Q: The target is an ArsR/SmtB family transcription factor from Thermodesulfobacteriota.

Target sequence: MEQIDPNKLQKNAKKAAGLLKSMSHPSRLMVLCHLMNGECPVSVLNKAVPLSQSALSQHLASLRDAGLVETRRESQIIHYRLNSEAVADILQVLYRIYCKPKNEEELT

Starting nanobody, numbered sequentially along the chain: EVQLQASGGGLVQAGGSLRLSCAASRSLRTIVRTGWYRQAPGKQRELVASIASDGETKYPDSVKGRFAISRDNAENTVYLQMNSLKPEDTAVYYCNTEGFLGKNFWGQGTQVTVSS

This is the structural model for those sequences.
Amino acid sequence: MEQIDPNKLQKNAKKAAGLLKSMSHPSRLMVLCHLMNGECPVSVLNKAVPLSQSALSQHLASLRDAGLVETRRESQIIHYRLNSEAVADILQVLYRIYCKPKNEEELT
Amino acid sequence: EVQLQASGGGLVQAGGSLRLSCAASRSLRTIVRTGWYRQAPGKQRELVASIASDGETKYPDSVKGRFAISRDNAENTVYLQMNSLKPEDTAVYYCNTEGFLGKNFWGQGTQVTVSS
């Protein structure tokens, strides 16, 4: 049996909790799911997520500050893209649990 | 959007093997399921193999035991190992990715021809 270093476990738990806290909002999860399909500008995200432009911008800023998304400037347009393999892996699990299609095949 | 580059097709004699590759332009970590489909002339496109992000695989009975799908997240590439090939396996093979929220992307096909 390998011995677990308690200090390393605690540091890793804090890091993981920080990540989960940063993504633990329904609107942020929706934004991140859309970014799983590629980068996009705020206007495209705003059509997909039911938020005001200012509320969406605040969520995007928080995600960027946490290092979970990053920006790319194209002329006057700022594109957001996913910047975390851990977020991608977590979203895969959440999508499998909550978003597996039940409509056509399970409901009939 | 994702670009998919399929390769590895060719002419092979019955009983032979081929390995198809599908390189994705975006991380496979962001893709829900990747698969291989084939279409012979005059027939409908059919699933040959698929692999989900958690490693779950699916195969139709026609290829089960002969074909194996795998992926390499570091190389963003999905593979199809095809063994014990039959003339019936002759088709254009397409790779596909299922993204989040119902998005699907298709690669260009690669021809596989199995001679008797």

A: All structures and effects on binding here are computed, reflecting a prediction model's assessment of the interface rather than a measurement.

Q: What do R29Y, T30S and K103T do in the first trial?

A: The variant ranks far below the starting design, which remains the parent. In the parent, Arg29 forms salt bridges with target Glu85 and Asp89, Thr30 hydrogen-bonds to the target's Met36 backbone, and Lys103 rests on target Asn37. The variant cannot be placed reliably, so losing the charge pairing is only one possible cause.

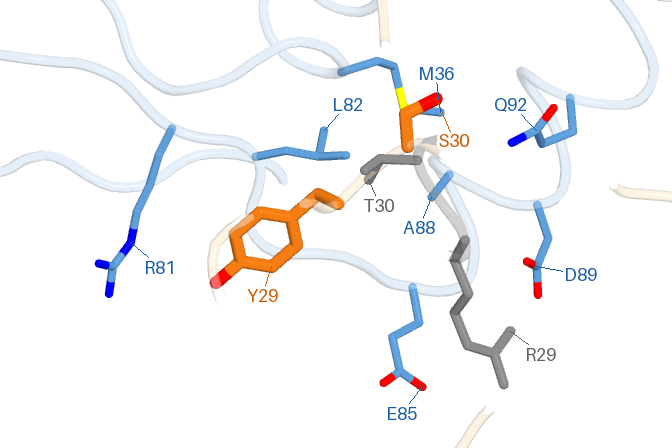
R29Y and T30S overlaid on the parent's pose near target Met36, Glu85 and Asp89, with old side chains gray, new ones orange and target residues blue. These views use one predicted model apiece and draw its polar contacts as dashes; the text follows the consensus of the predictions, so the two can differ.

Q: What about F105W?

A: It is a better predicted binder and becomes the parent. Phe105 in CDR3 has no lasting target contact, whereas the larger tryptophan reaches target Asn37. Binder Arg33 and Lys58 also gain contacts with target Glu104, the arginine through a salt bridge. These additions seem to outweigh binder Glu56 coming near that same negative charge.

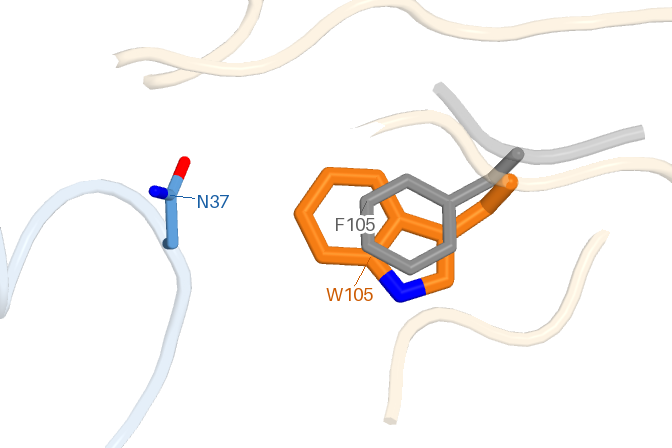
F105W beside target Asn37.

Q: How do L28D, T30I and F100W fare?

A: They rank much lower, with no dependable pose. The parent's Leu28 only grazes target Gln92, but its Phe100 nestles among target Cys33, Met36, Leu91, Gln92 and Tyr95. Tryptophan may crowd that largely hydrophobic site, and isoleucine lacks the hydroxyl that binder Thr30 offers to Met36.

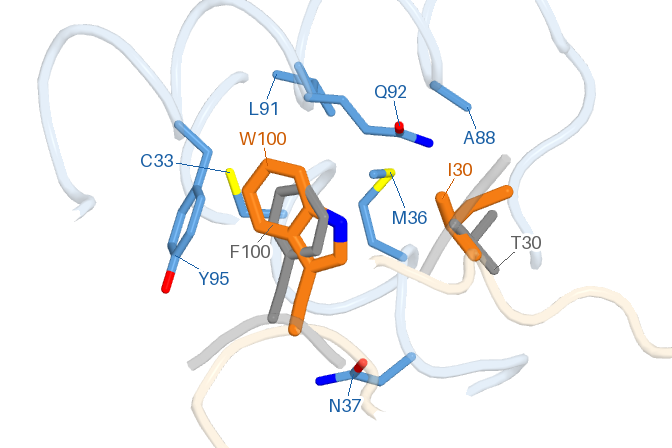
F100W and T30I near target Cys33, Met36, Leu91 and Tyr95.

Q: And R26K, I31R, S53I and F100W?

A: This is a far poorer predicted binder, and its placement is uncertain. Besides enlarging Phe100, it replaces three hydrogen-bonding binder residues: Arg26 bonds to target Asn37, while Ser53 and the Ile31 backbone bond to target Gln92. Isoleucine cannot reproduce the serine's bond, but no single mutation can be blamed.

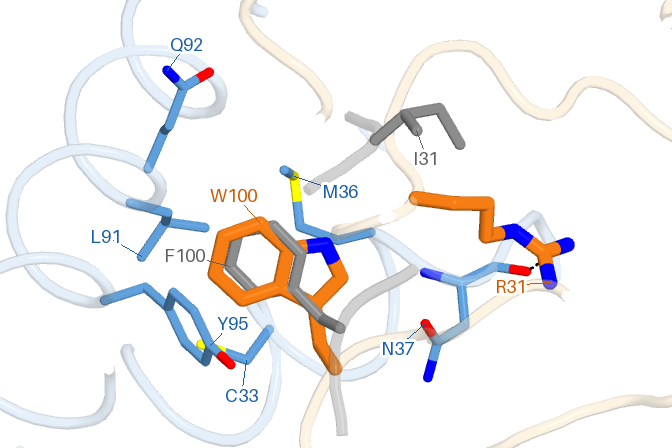
F100W and I31R near target Met36, Gln92 and Tyr95.

Q: What happens with R26N, V32W, F100I and L101E?

A: The ranking falls steeply, and no clear binding mode emerges. The parent's Val32, Phe100 and Leu101 together cover target His34, Met36 and Tyr95. Adding bulk, removing a ring and introducing a charge could each spoil that nonpolar fit.

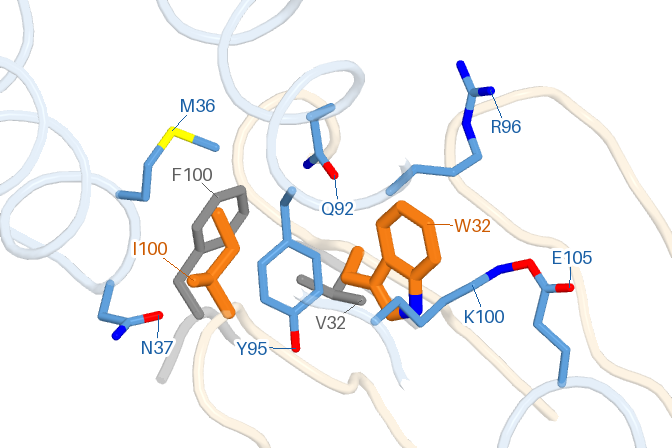
F100I and V32W near target Met36, Tyr95 and Arg96.

Q: How about R26Y, S53E, G99R and F100V?

A: These also rank far lower. The binder's Gly99 lies just against target Asn37, where arginine may not fit, and valine would fill less of the site that holds binder Phe100. Without a trustworthy pose, both explanations are inferences.

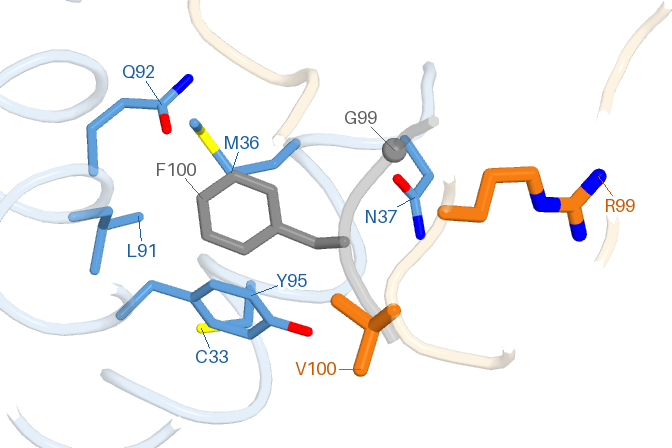
F100V and G99R overlaid on the parent's pose near target Met36, Asn37 and Tyr95.

Q: What comes of D54Y, L101F and G102N?

A: The design ranks higher, and all three carry forward. Binder Phe101 keeps leucine's contacts with target His34 and Tyr95, and its broader ring also reaches Cys33. In CDR2, Tyr54 gives up a salt bridge to target Arg96 but still lies against it, adding a hydrogen bond to target Lys100. Binder Asn102, like the glycine, only brushes Tyr95, so the aromatic residues are the likelier contributors.

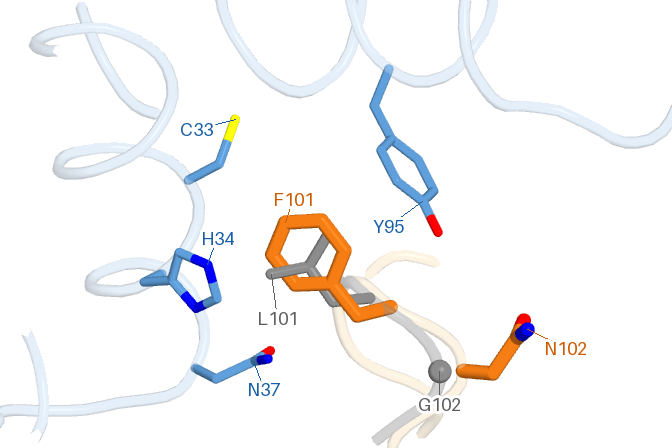
L101F and G102N near target Cys33, His34 and Tyr95.

Q: Where do F101L, N102H and K103L land?

A: Far below the new parent. Binder Leu101 no longer reaches target Cys33, and binder Arg26 loses a hydrogen bond to target Met36. The binder's His102 remains peripheral, and closer contact between its Leu103 and target Asn37 apparently fails to compensate.

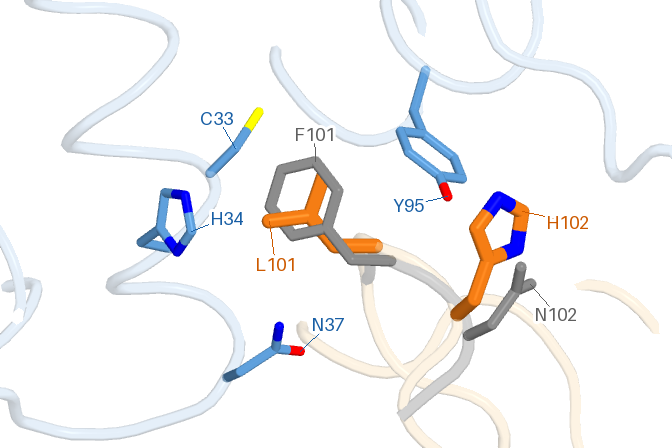
F101L and N102H near target Cys33, His34 and Tyr95.

Q: What do I31L, S53I, F100D and K103G give?

A: A much poorer predicted binder, with no settled pose. Replacing the binder's Phe100 with aspartate would put a charge in hydrophobic surroundings, which is usually costly. The mutations also remove the Ser53 hydroxyl that bonds to target Gln92.

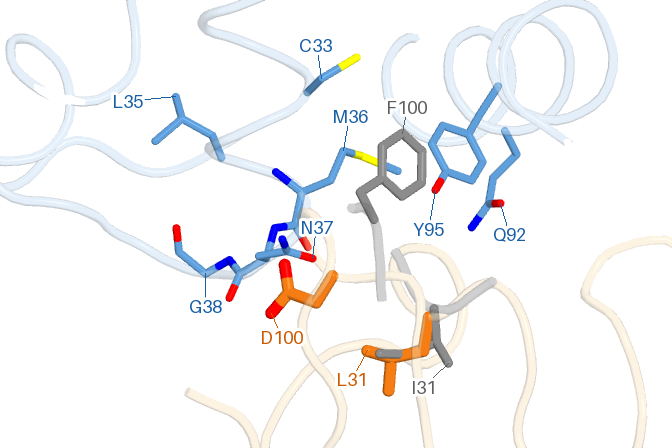
F100D and I31L overlaid on the parent's pose near target Met36, Gln92 and Tyr95.

Q: And the trial with R26P, R29K and Y54R?

A: It ranks far lower, and the nanobody shifts position. Its Pro26 loses the bonds to the target backbone at Met36 and Asn37. Its Lys29, though still positive, loses both salt bridges and scarcely meets target Glu85. Binder Arg54 also sits near target Arg96, where like charges probably repel.

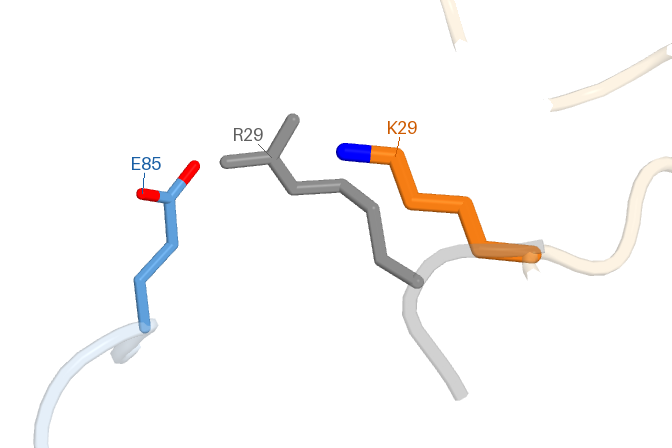
R29K near target Glu85, with the parent overlaid on the new pose.

Q: What is the effect of T30V, I31F, V32Y and T34I?

A: These CDR1 mutations make a better predicted binder, which becomes the parent. Where binder Val32 meets only target Tyr95, Tyr32 extends along Arg96 and Lys100 too, plausibly because their long side chains offer a ring good packing surfaces.

Binder Val30 loses threonine's hydrogen bond to target Met36 but stays against it, and gains a backbone bond to target Gln92. The binder's Phe31 keeps its backbone bond to Gln92, its Ile34 has no steady contact, and its Arg26 swaps target Asn37 for Leu35. Credit belongs to the set as a whole.

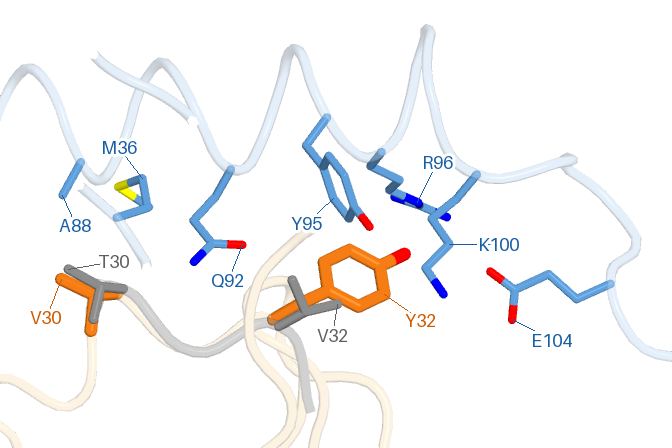
V32Y and T30V near target Met36, Gln92, Tyr95, Arg96 and Lys100.

Q: How do V30T, Y32I, Y54D and F101L compare?

A: They rank much lower. Binder Ile32 retains only target Tyr95, binder Leu101 stops packing against target Cys33 and Tyr95, and binder Thr30 lacks the backbone bond to target Gln92. A salt bridge from binder Glu98 to target Lys100 disappears too. Removing three rings seems to leave too little of the surface covered.

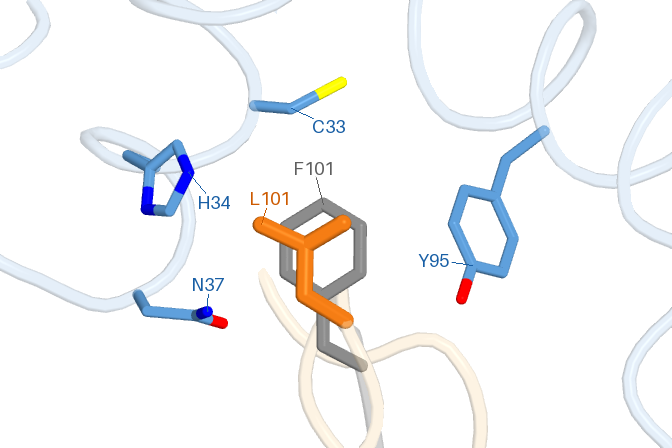
F101L near target Cys33, His34 and Tyr95.

Q: What about V30S, Y32I, F101L and W105F?

A: Predicted binding is far poorer. Binder Leu101 keeps target Cys33 this time, but Ile32 again misses target Arg96 and Lys100, and Phe105 loses target Asn37. The binder's backbone bond at position 30 and its Glu98 salt bridge also go, suggesting several losses that add up.

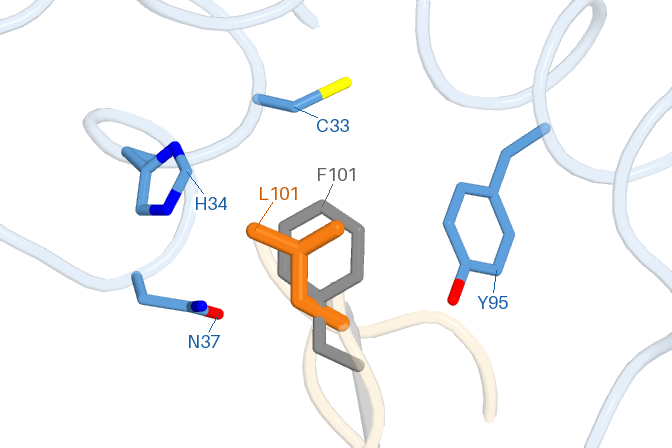
F101L beside target Cys33, His34, Asn37 and Tyr95.

Q: How does the design respond to R26H, R29S, F31W and F100Y?

A: It drops far down the ranking and has no reliable pose. Serine cannot replace the salt bridges of binder Arg29, and Tyr100 would bring a hydroxyl into the hydrophobic site around target Leu91. The other two mutations may matter as well.

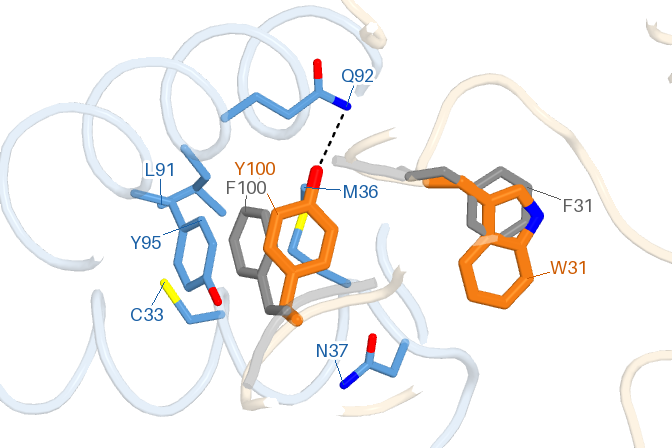
F100Y and F31W near target Met36, Leu91, Gln92 and Tyr95.

Q: And G99D alone?

A: That one mutation makes a much poorer predicted binder, with uncertain placement. Binder Gly99 only skims target Asn37 and Tyr95, so its contacts do not explain the drop. Glycine may permit a loop shape that positions the neighbouring phenylalanines, or there may be no room for a side chain.

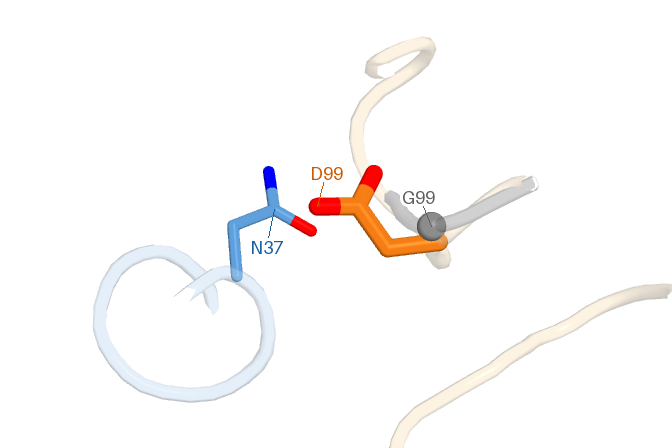
G99D overlaid on the parent's pose beside target Asn37.

Q: What follows from R29K, Y32H, F100V and F101Y?

A: The variant ranks far beneath the parent. It alters the arginine paired with target Glu85 and Asp89, along with three rings surrounding target Tyr95. The modelled complex is too uncertain to show which contacts survive.

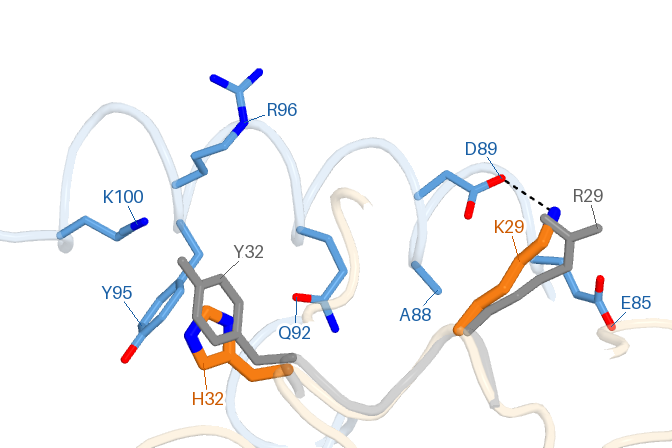
R29K and Y32H near target Glu85, Asp89, Tyr95 and Arg96.

Q: What does R29N do by itself?

A: It ranks far lower. Binder Asn29 hydrogen-bonds to target Asp89 and keeps the backbone bond to Gln92, but both salt bridges vanish, as does the backbone bond of binder Val30. New bonds from binder Tyr32 and Lys58 to target Glu105 do not make up the difference. This suggests that the acidic patch favors a long, positive side chain.

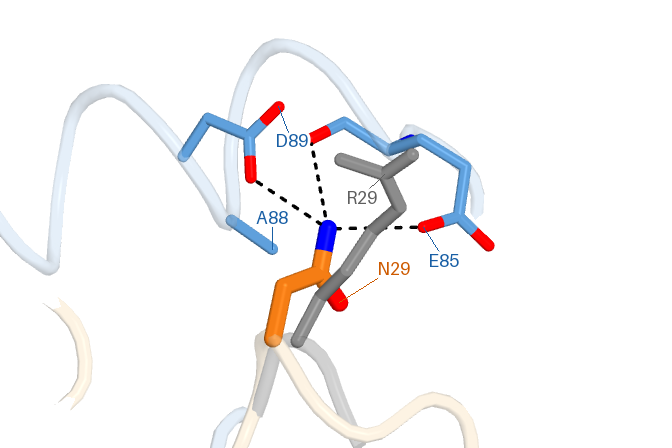
R29N near target Glu85, Ala88 and Asp89.

Q: And R26Y by itself?

A: It is a poorer predicted binder, though by a smaller margin. Binder Tyr26 keeps a bond to the target's Leu35 backbone and leans on Gly38, but loses the bond to Met36. Arginine's several hydrogen-bond donors probably suit these neighbouring backbone oxygens better than a single hydroxyl does.

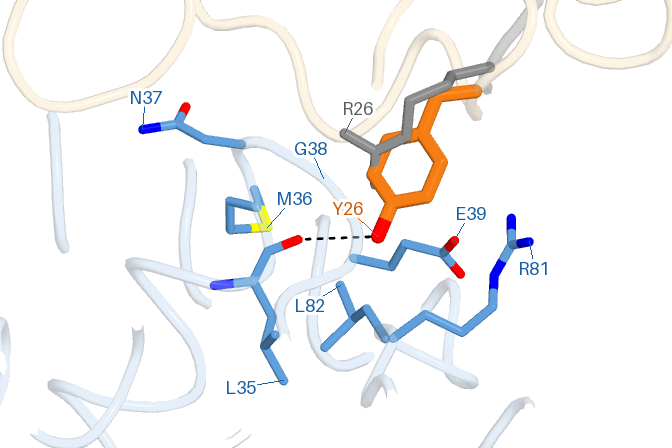
R26Y near target Leu35, Met36 and Gly38.

Q: Which design ranks highest overall?

A: The one carrying T30V, I31F, V32Y, T34I, D54Y, L101F, G102N and F105W. It ranks far above the start, and its interface is predicted with confidence.

Its sequence: EVQLQASGGGLVQAGGSLRLSCAASRSLRVFYRIGWYRQAPGKQRELVASIASYGETKYPDSVKGRFAISRDNAENTVYLQMNSLKPEDTAVYYCNTEGFFNKNWWGQGTQVTVSS

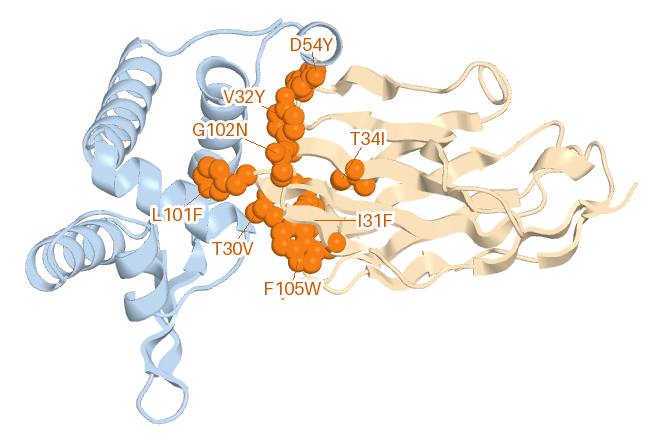
The final complex, with the target pale blue, the binder pale orange and side chains that differ from the start as orange spheres.

Q: What does this target want from a binder?

A: The predictions favor an aromatic centre flanked by polar anchors. Binder Phe100 fills the site formed by target Cys33, Met36, Leu91, Gln92 and Tyr95, with Phe101 beside it. Binder Tyr32 and Tyr54 lie against target Arg96, and binder Trp105 reaches target Asn37. Of these rings, only Trp105 has its benefit isolated by a single mutation.

Around them, the favored binder has Arg29 for target Glu85 and Asp89, Arg26 for the target backbone at Leu35 and Met36, and Glu98 for target Lys100. Its Ser53 and CDR1 backbone hydrogen-bond to target Gln92.

The predictions argue against replacing either arginine, putting a charged side chain at binder position 99, or trading the rings for smaller residues. Every variant that replaces Phe100 also ranks far lower, although always with other mutations present, so phenylalanine remains the best-supported choice there.